The target is the bacterial nitrogen regulatory protein P-II.

Target sequence: MDKKLTKIDIITSPSKFEDLKEELSKIGIAGMTVSNVLGCGMQKGHKEFYRGRTVDINLLQKIKIEIVVCEVPVETVVETAKKVLHTGNFGDGKIFIYDVANVIRISNGAEGRDALQYNED

Starting binder sequence: GSDRVRLEPEPEQAEAFARALSQIQEVLLERNGDRIVLRAFYFDEDGELRVLSRTLPLAEVPDLRRAVAEFIIDVMRSAVSGVRVVPVDQ

All structures and effects on binding described here come from computation, not from experiment.

The first design combines F17Q, E30I, F41L and I72R. In the starting binder, Phe17, Glu30, Phe41 and Ile72 rest against the target's Val55, Val37, Phe96/Tyr98 and Met42, respectively, and Glu30 also pairs with target Lys64. This is predicted to be a far worse binder. No reliable complex emerges, perhaps because several nonpolar contacts and a salt bridge are disturbed together.

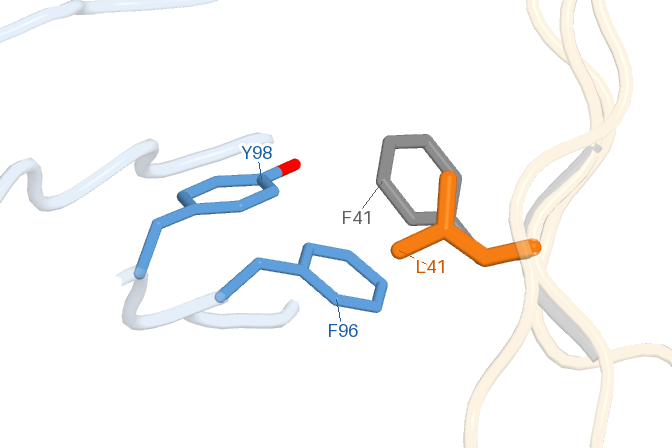
F41L, overlaid on the parent's pose near target Phe96 and Tyr98, with the old side chain gray, the new one orange and target residues blue. Each close-up shows one of several predicted models, with close polar atoms joined by dashes; only those that persist from model to model count as bonds in the text.

The next design carries V5I, E26D and R65Q. The backbone of Val5 and the side chain of Arg65 hydrogen-bond to target Ile57, while Glu26 lies on target Phe96. Predicted affinity falls behind that of the parent, the best design so far. Ile5 keeps the backbone bond, but Asp26 and Gln65 only graze the target, possibly for lack of reach.

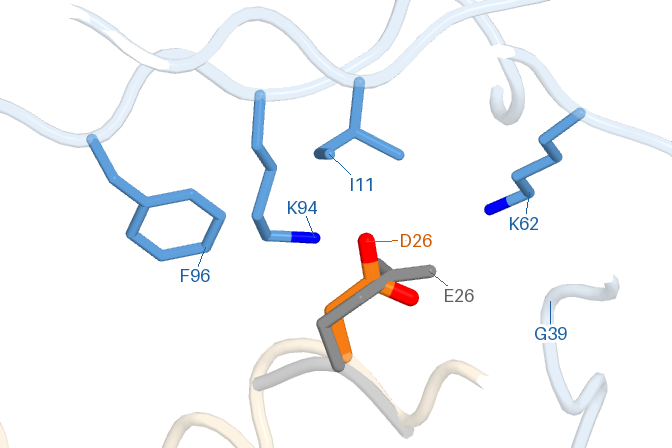
E26D with target Ile11, Lys94 and Phe96.

R6L replaces a first-strand arginine that contacts target Thr54 and forms a salt bridge with target Asp56. Binding is expected to persist unchanged, and the parent is retained. Leu6 covers both residues while binder Arg4 takes over the salt bridge, which may offset the lost charge.

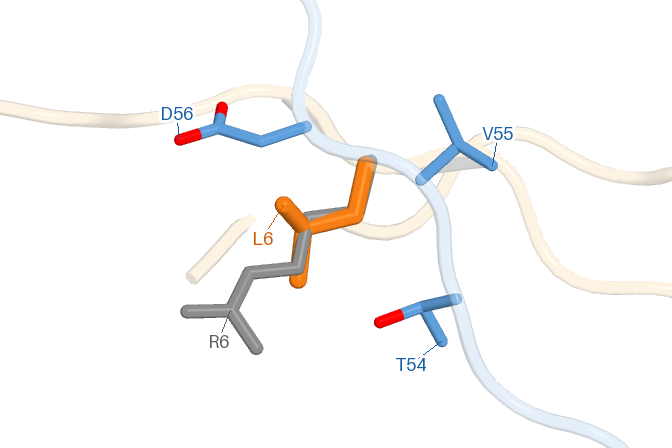
R6L beside target Thr54 and Asp56.

R4L, E8K and E26D alter residues that touch target Asn58, Thr54 and Phe96, respectively. The complex is predicted to form less readily. All these contacts survive, although Leu4 trades a hydrogen bond for packing, so the cause is unclear. Asp26 has now appeared in two designs predicted to be weaker, but never alone.

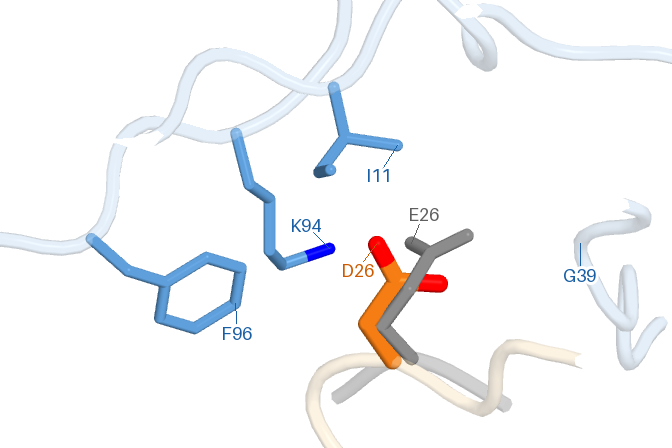
E26D near target Ile11 and Phe96.

S22D, V27W and R65F follow. Ser22 has no consistent partner, second-strand Val27 meets target Cys40 through both backbone and side chain, and Arg65 bonds to the backbone of target Ile57. This binder is expected to underperform the parent by a wide margin, and it finds no dependable placement. Tryptophan may be too bulky beside Cys40, though the other mutations could contribute.

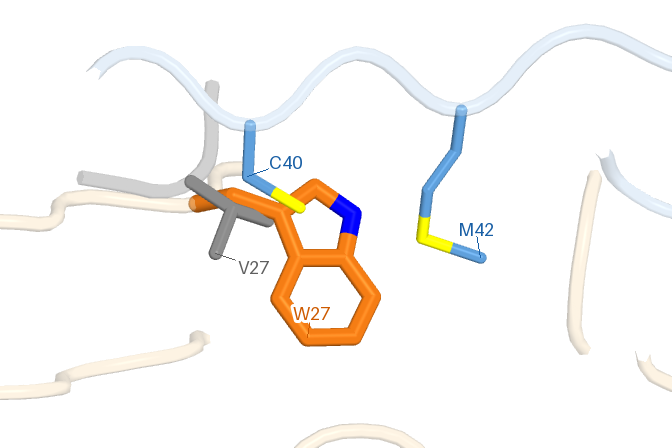
V27W with target Cys40 and Met42.

Another design combines R6S, P9A and A18E. Arg6 pairs with target Asp56, Pro9 leans on target Arg53, and Ala18, in the first helix, skims target His46. This is predicted to be a better binder, and it becomes the parent. Ser6 hydrogen-bonds to Asp56, Glu18 forms a salt bridge with Arg53, and Ala9 bonds to Arg53 backbone to backbone. Unlike proline, alanine has an amide hydrogen to donate, which plausibly extends the strand pairing, but no mutation can be credited separately.

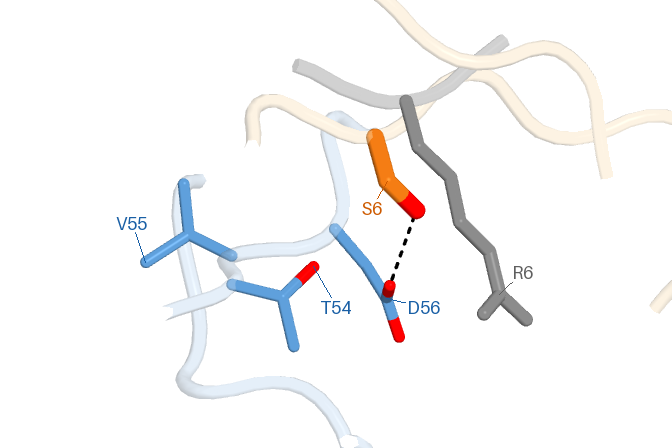
R6S beside target Thr54 and Asp56.

F41W changes a third-strand ring that now rests on target Phe96. Predicted affinity comes out ahead, and the mutation is carried forward. Trp41 keeps that contact, reaches target Ile11 and hydrogen-bonds to target Tyr98. The indole seems to suit this patch by offering both a broad aromatic face and a hydrogen-bond donor.

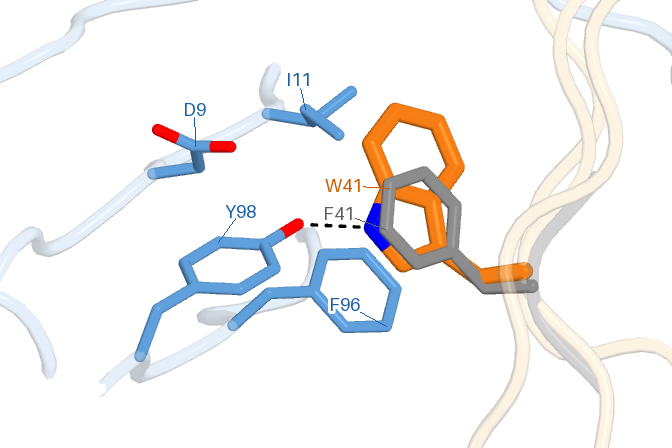
F41W among target Ile11, Phe96 and Tyr98.

E26M replaces a glutamate that in this parent contacts target Ile11 and Phe96 and pairs with target Lys62. Computed binding stays much the same, so the parent stands. Met26 keeps the packing and adds target Lys94, which may compensate for the missing salt bridge.

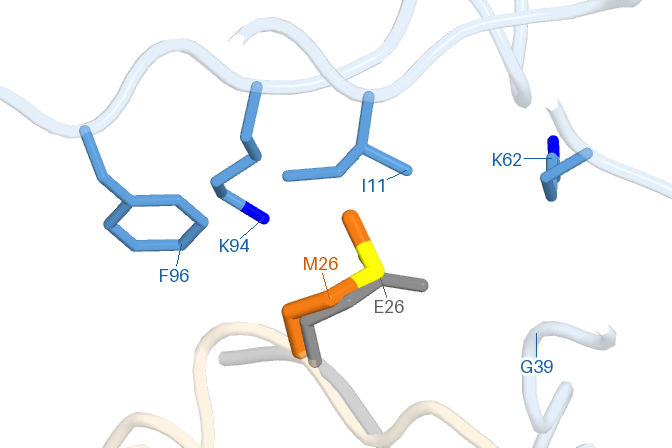
E26M with target Ile11, Lys62, Lys94 and Phe96.

S6R, L7I, W41F and A69G are made together. Ser6 bonds to target Asp56, Leu7 covers target Val55 and Ile57, Trp41 engages target Ile11, Phe96 and Tyr98, and Ala69 brushes Ile57. The modelled complex forms less readily. Arg6 regains its salt bridge, but Ile7 no longer packs against Val55, Gly69 has no partner, and Phe41 holds only Phe96. Undoing the favorable tryptophan substitution likely explains part of the loss.

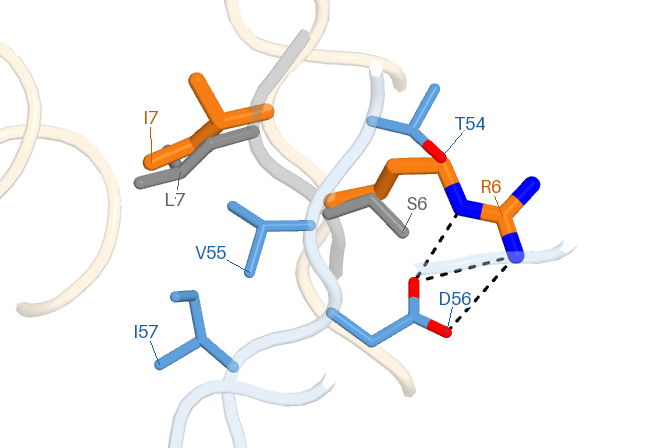
L7I and S6R along target Thr54, Val55, Asp56 and Ile57.

W41L alone replaces the indole that spans target Ile11, Phe96 and Tyr98. The resulting binder is predicted to fall far short of the parent. Leu41 touches only Phe96, suggesting that hydrophobicity is not enough here without a large ring.

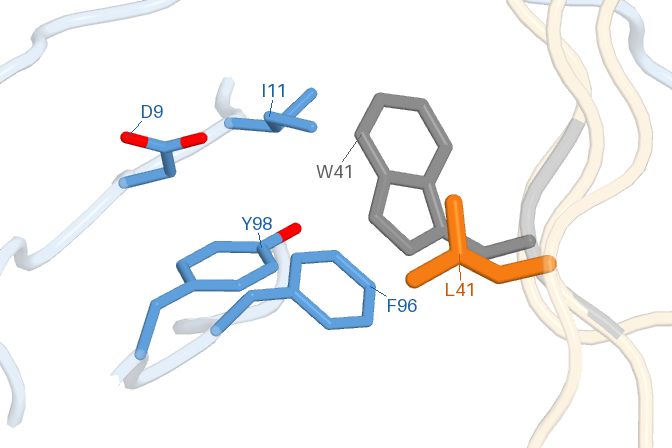
W41L near target Ile11, Phe96 and Tyr98.

The next design brings together A16L, E26M, V51E and R65T. Ala16 makes no lasting contact, Glu26 meets target Ile11, Lys62 and Phe96, fourth-strand Val51 grazes target Tyr98, and Arg65 engages target Ile57 and Leu59. This design is predicted to be a better binder and becomes the parent. Glu51 hydrogen-bonds to Tyr98, Thr65 rests on Ile57, Met26 packs as it did alone, and Leu16 stays clear of the target. Binder Ala9 also gains a backbone bond to target Tyr50. Since E26M was neutral by itself, the gain presumably involves the other mutations.

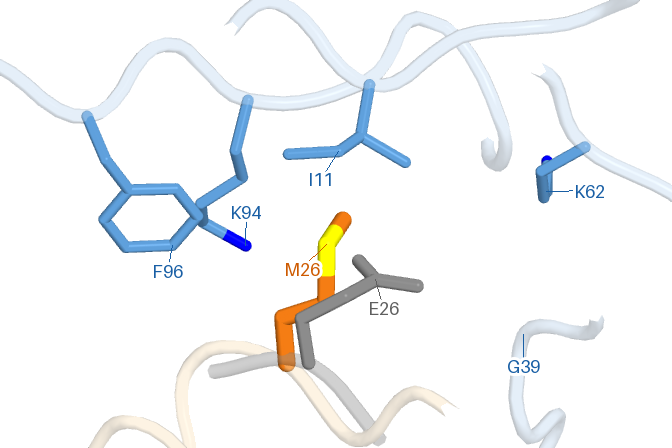
E26M among target Ile11, Lys94 and Phe96.

M26L, L29I and R39I follow. Met26 covers target Ile11, Lys94 and Phe96, Leu29 pairs with target Leu38, and Arg39 sits near the like charge of target Lys64. Computed affinity comes out behind the parent's. Ile29 preserves its contacts, Leu26 loses Lys94, and Ile39 has no steady partner. Relieving the apparent repulsion is not enough to make this combination favorable.

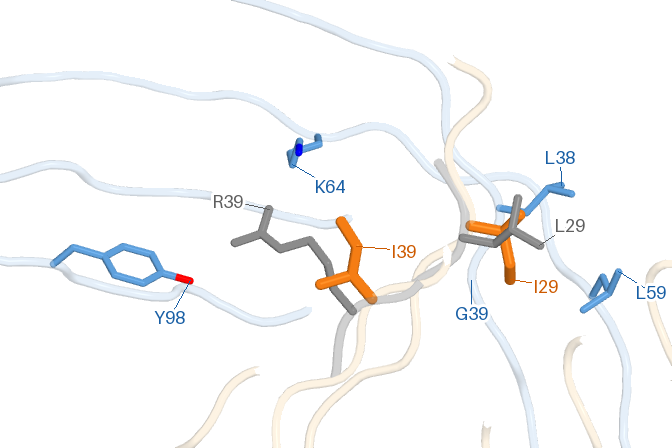
L29I and R39I near target Leu38 and Lys64.

In the design with R4K, A9I and W41R, the replaced residues are an unengaged arginine, the alanine bonded to target Tyr50 and Arg53, and the tryptophan at target Phe96 and Tyr98. Predicted binding deteriorates sharply. Lys4 and Arg41 form salt bridges with target Asp56 and Asp9, respectively, and Arg41 still meets both rings. However, Ile9 lacks the Tyr50 bond, and binder Leu7 and Glu8 lose contacts. The new charge pairs apparently cannot make up for a loosened strand and the missing indole.

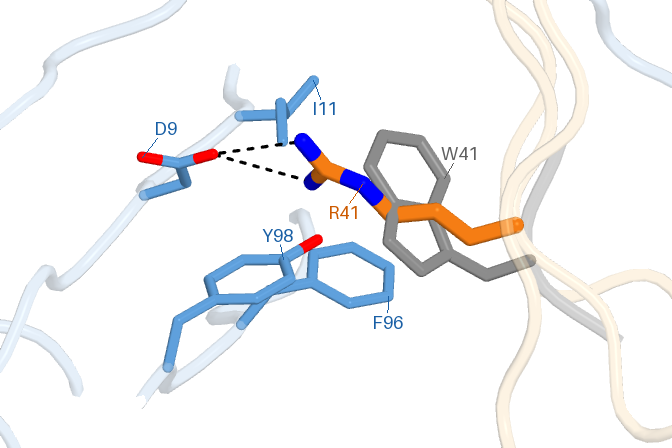
W41R with target Asp9, Phe96 and Tyr98.

R4K and A9I recur with A14T and Q25L. Arg4 is free, Ala9 bonds to target Tyr50 and Arg53, Ala14 lies against Arg53, and Gln25 contacts target Lys94. The complex is expected to form less readily. Thr14 scarcely reaches Arg53, and Leu25 keeps only a backbone bond to Lys94. The same contacts at binder positions 7 to 9 disappear again, hinting that branched Ile9 disturbs this strand.

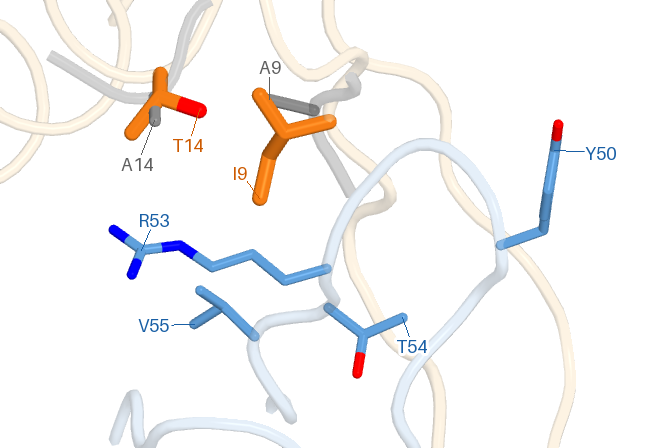
A9I and A14T near target Tyr50, Arg53 and Thr54.

S6N, E51F and A69L change the residues hydrogen-bonded to target Asp56 and Tyr98 and a second-helix alanine just touching target Ile57. This binder is predicted to underperform the parent greatly. Leu69 packs against Ile57, but Asn6 and Phe51 lose their hydrogen bonds, as does binder Ala9 with target Tyr50. These polar losses may outweigh the added packing.

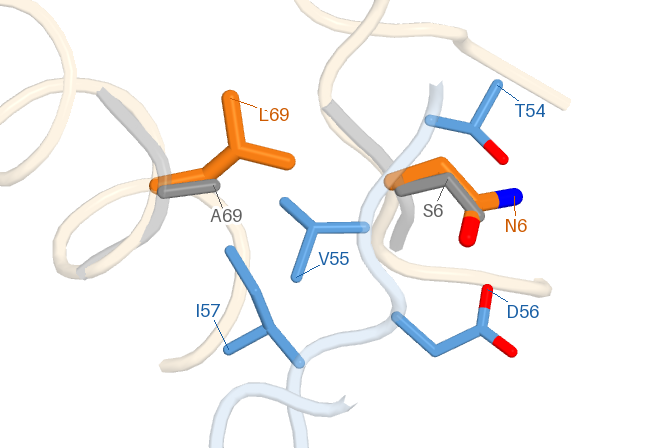
S6N and A69L beside target Val55, Asp56 and Ile57.

F17D replaces a first-helix ring lying on target Arg53 and Val55. The result is expected to be a far worse binder. Asp17 forms a salt bridge with Arg53 but abandons Val55, the binder shifts, and its residues 5 to 7 lose hydrogen bonds to the target. The ring likely braces the strand pairing in a way that a small, charged side chain cannot.

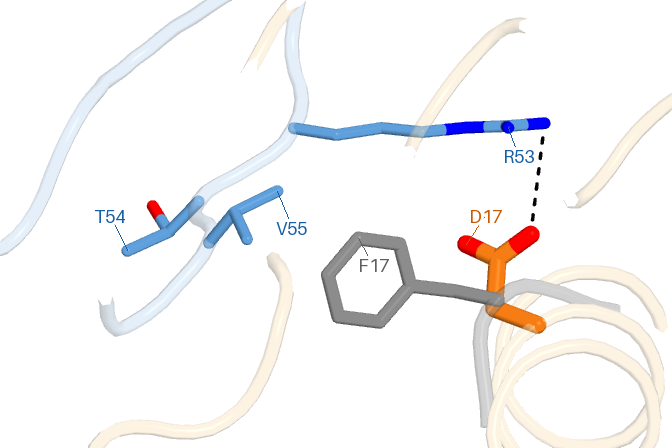
F17D near target Arg53 and Val55.

The best design overall carries R6S, P9A, A16L, A18E, E26M, F41W, V51E and R65T. It has a confidently modelled interface and is predicted to bind far better than the starting binder.

Final sequence: GSDRVSLEAEPEQAELFERALSQIQMVLLERNGDRIVLRAWYFDEDGELRELSRTLPLAEVPDLTRAVAEFIIDVMRSAVSGVRVVPVDQ

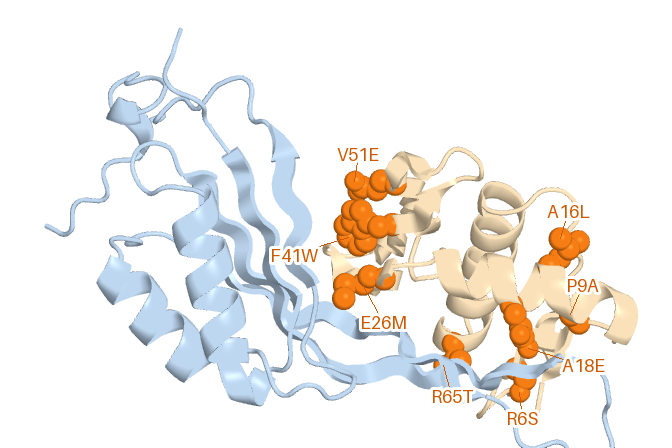
The final complex, with the target pale blue, the binder pale orange and the side chains that differ from the start as orange spheres.

The predictions favor a binder that pairs its backbone with two target segments: binder residues 5, 7 and 9 with target Ile57, Val55 and Arg53, and binder residues 27 and 29 with target Cys40 and Leu38. Single mutations give the clearest side-chain preferences, namely tryptophan at binder position 41 against target Phe96 and Tyr98, and phenylalanine over aspartate at 17 against target Val55. Position 26 accepts a long side chain, either glutamate or methionine, and position 6 tolerates leucine in place of arginine.

Evidence from combined mutations is less certain, but supports serine at binder position 6, alanine at 9, and glutamates at 18 and 51 facing target Arg53 and Tyr98. The predictions argue against leucine at 41 and aspartate at 17, and more tentatively against isoleucine at 9, aspartate at 26, bulk at 27, and gaining salt bridges at the expense of aromatic packing or backbone pairing.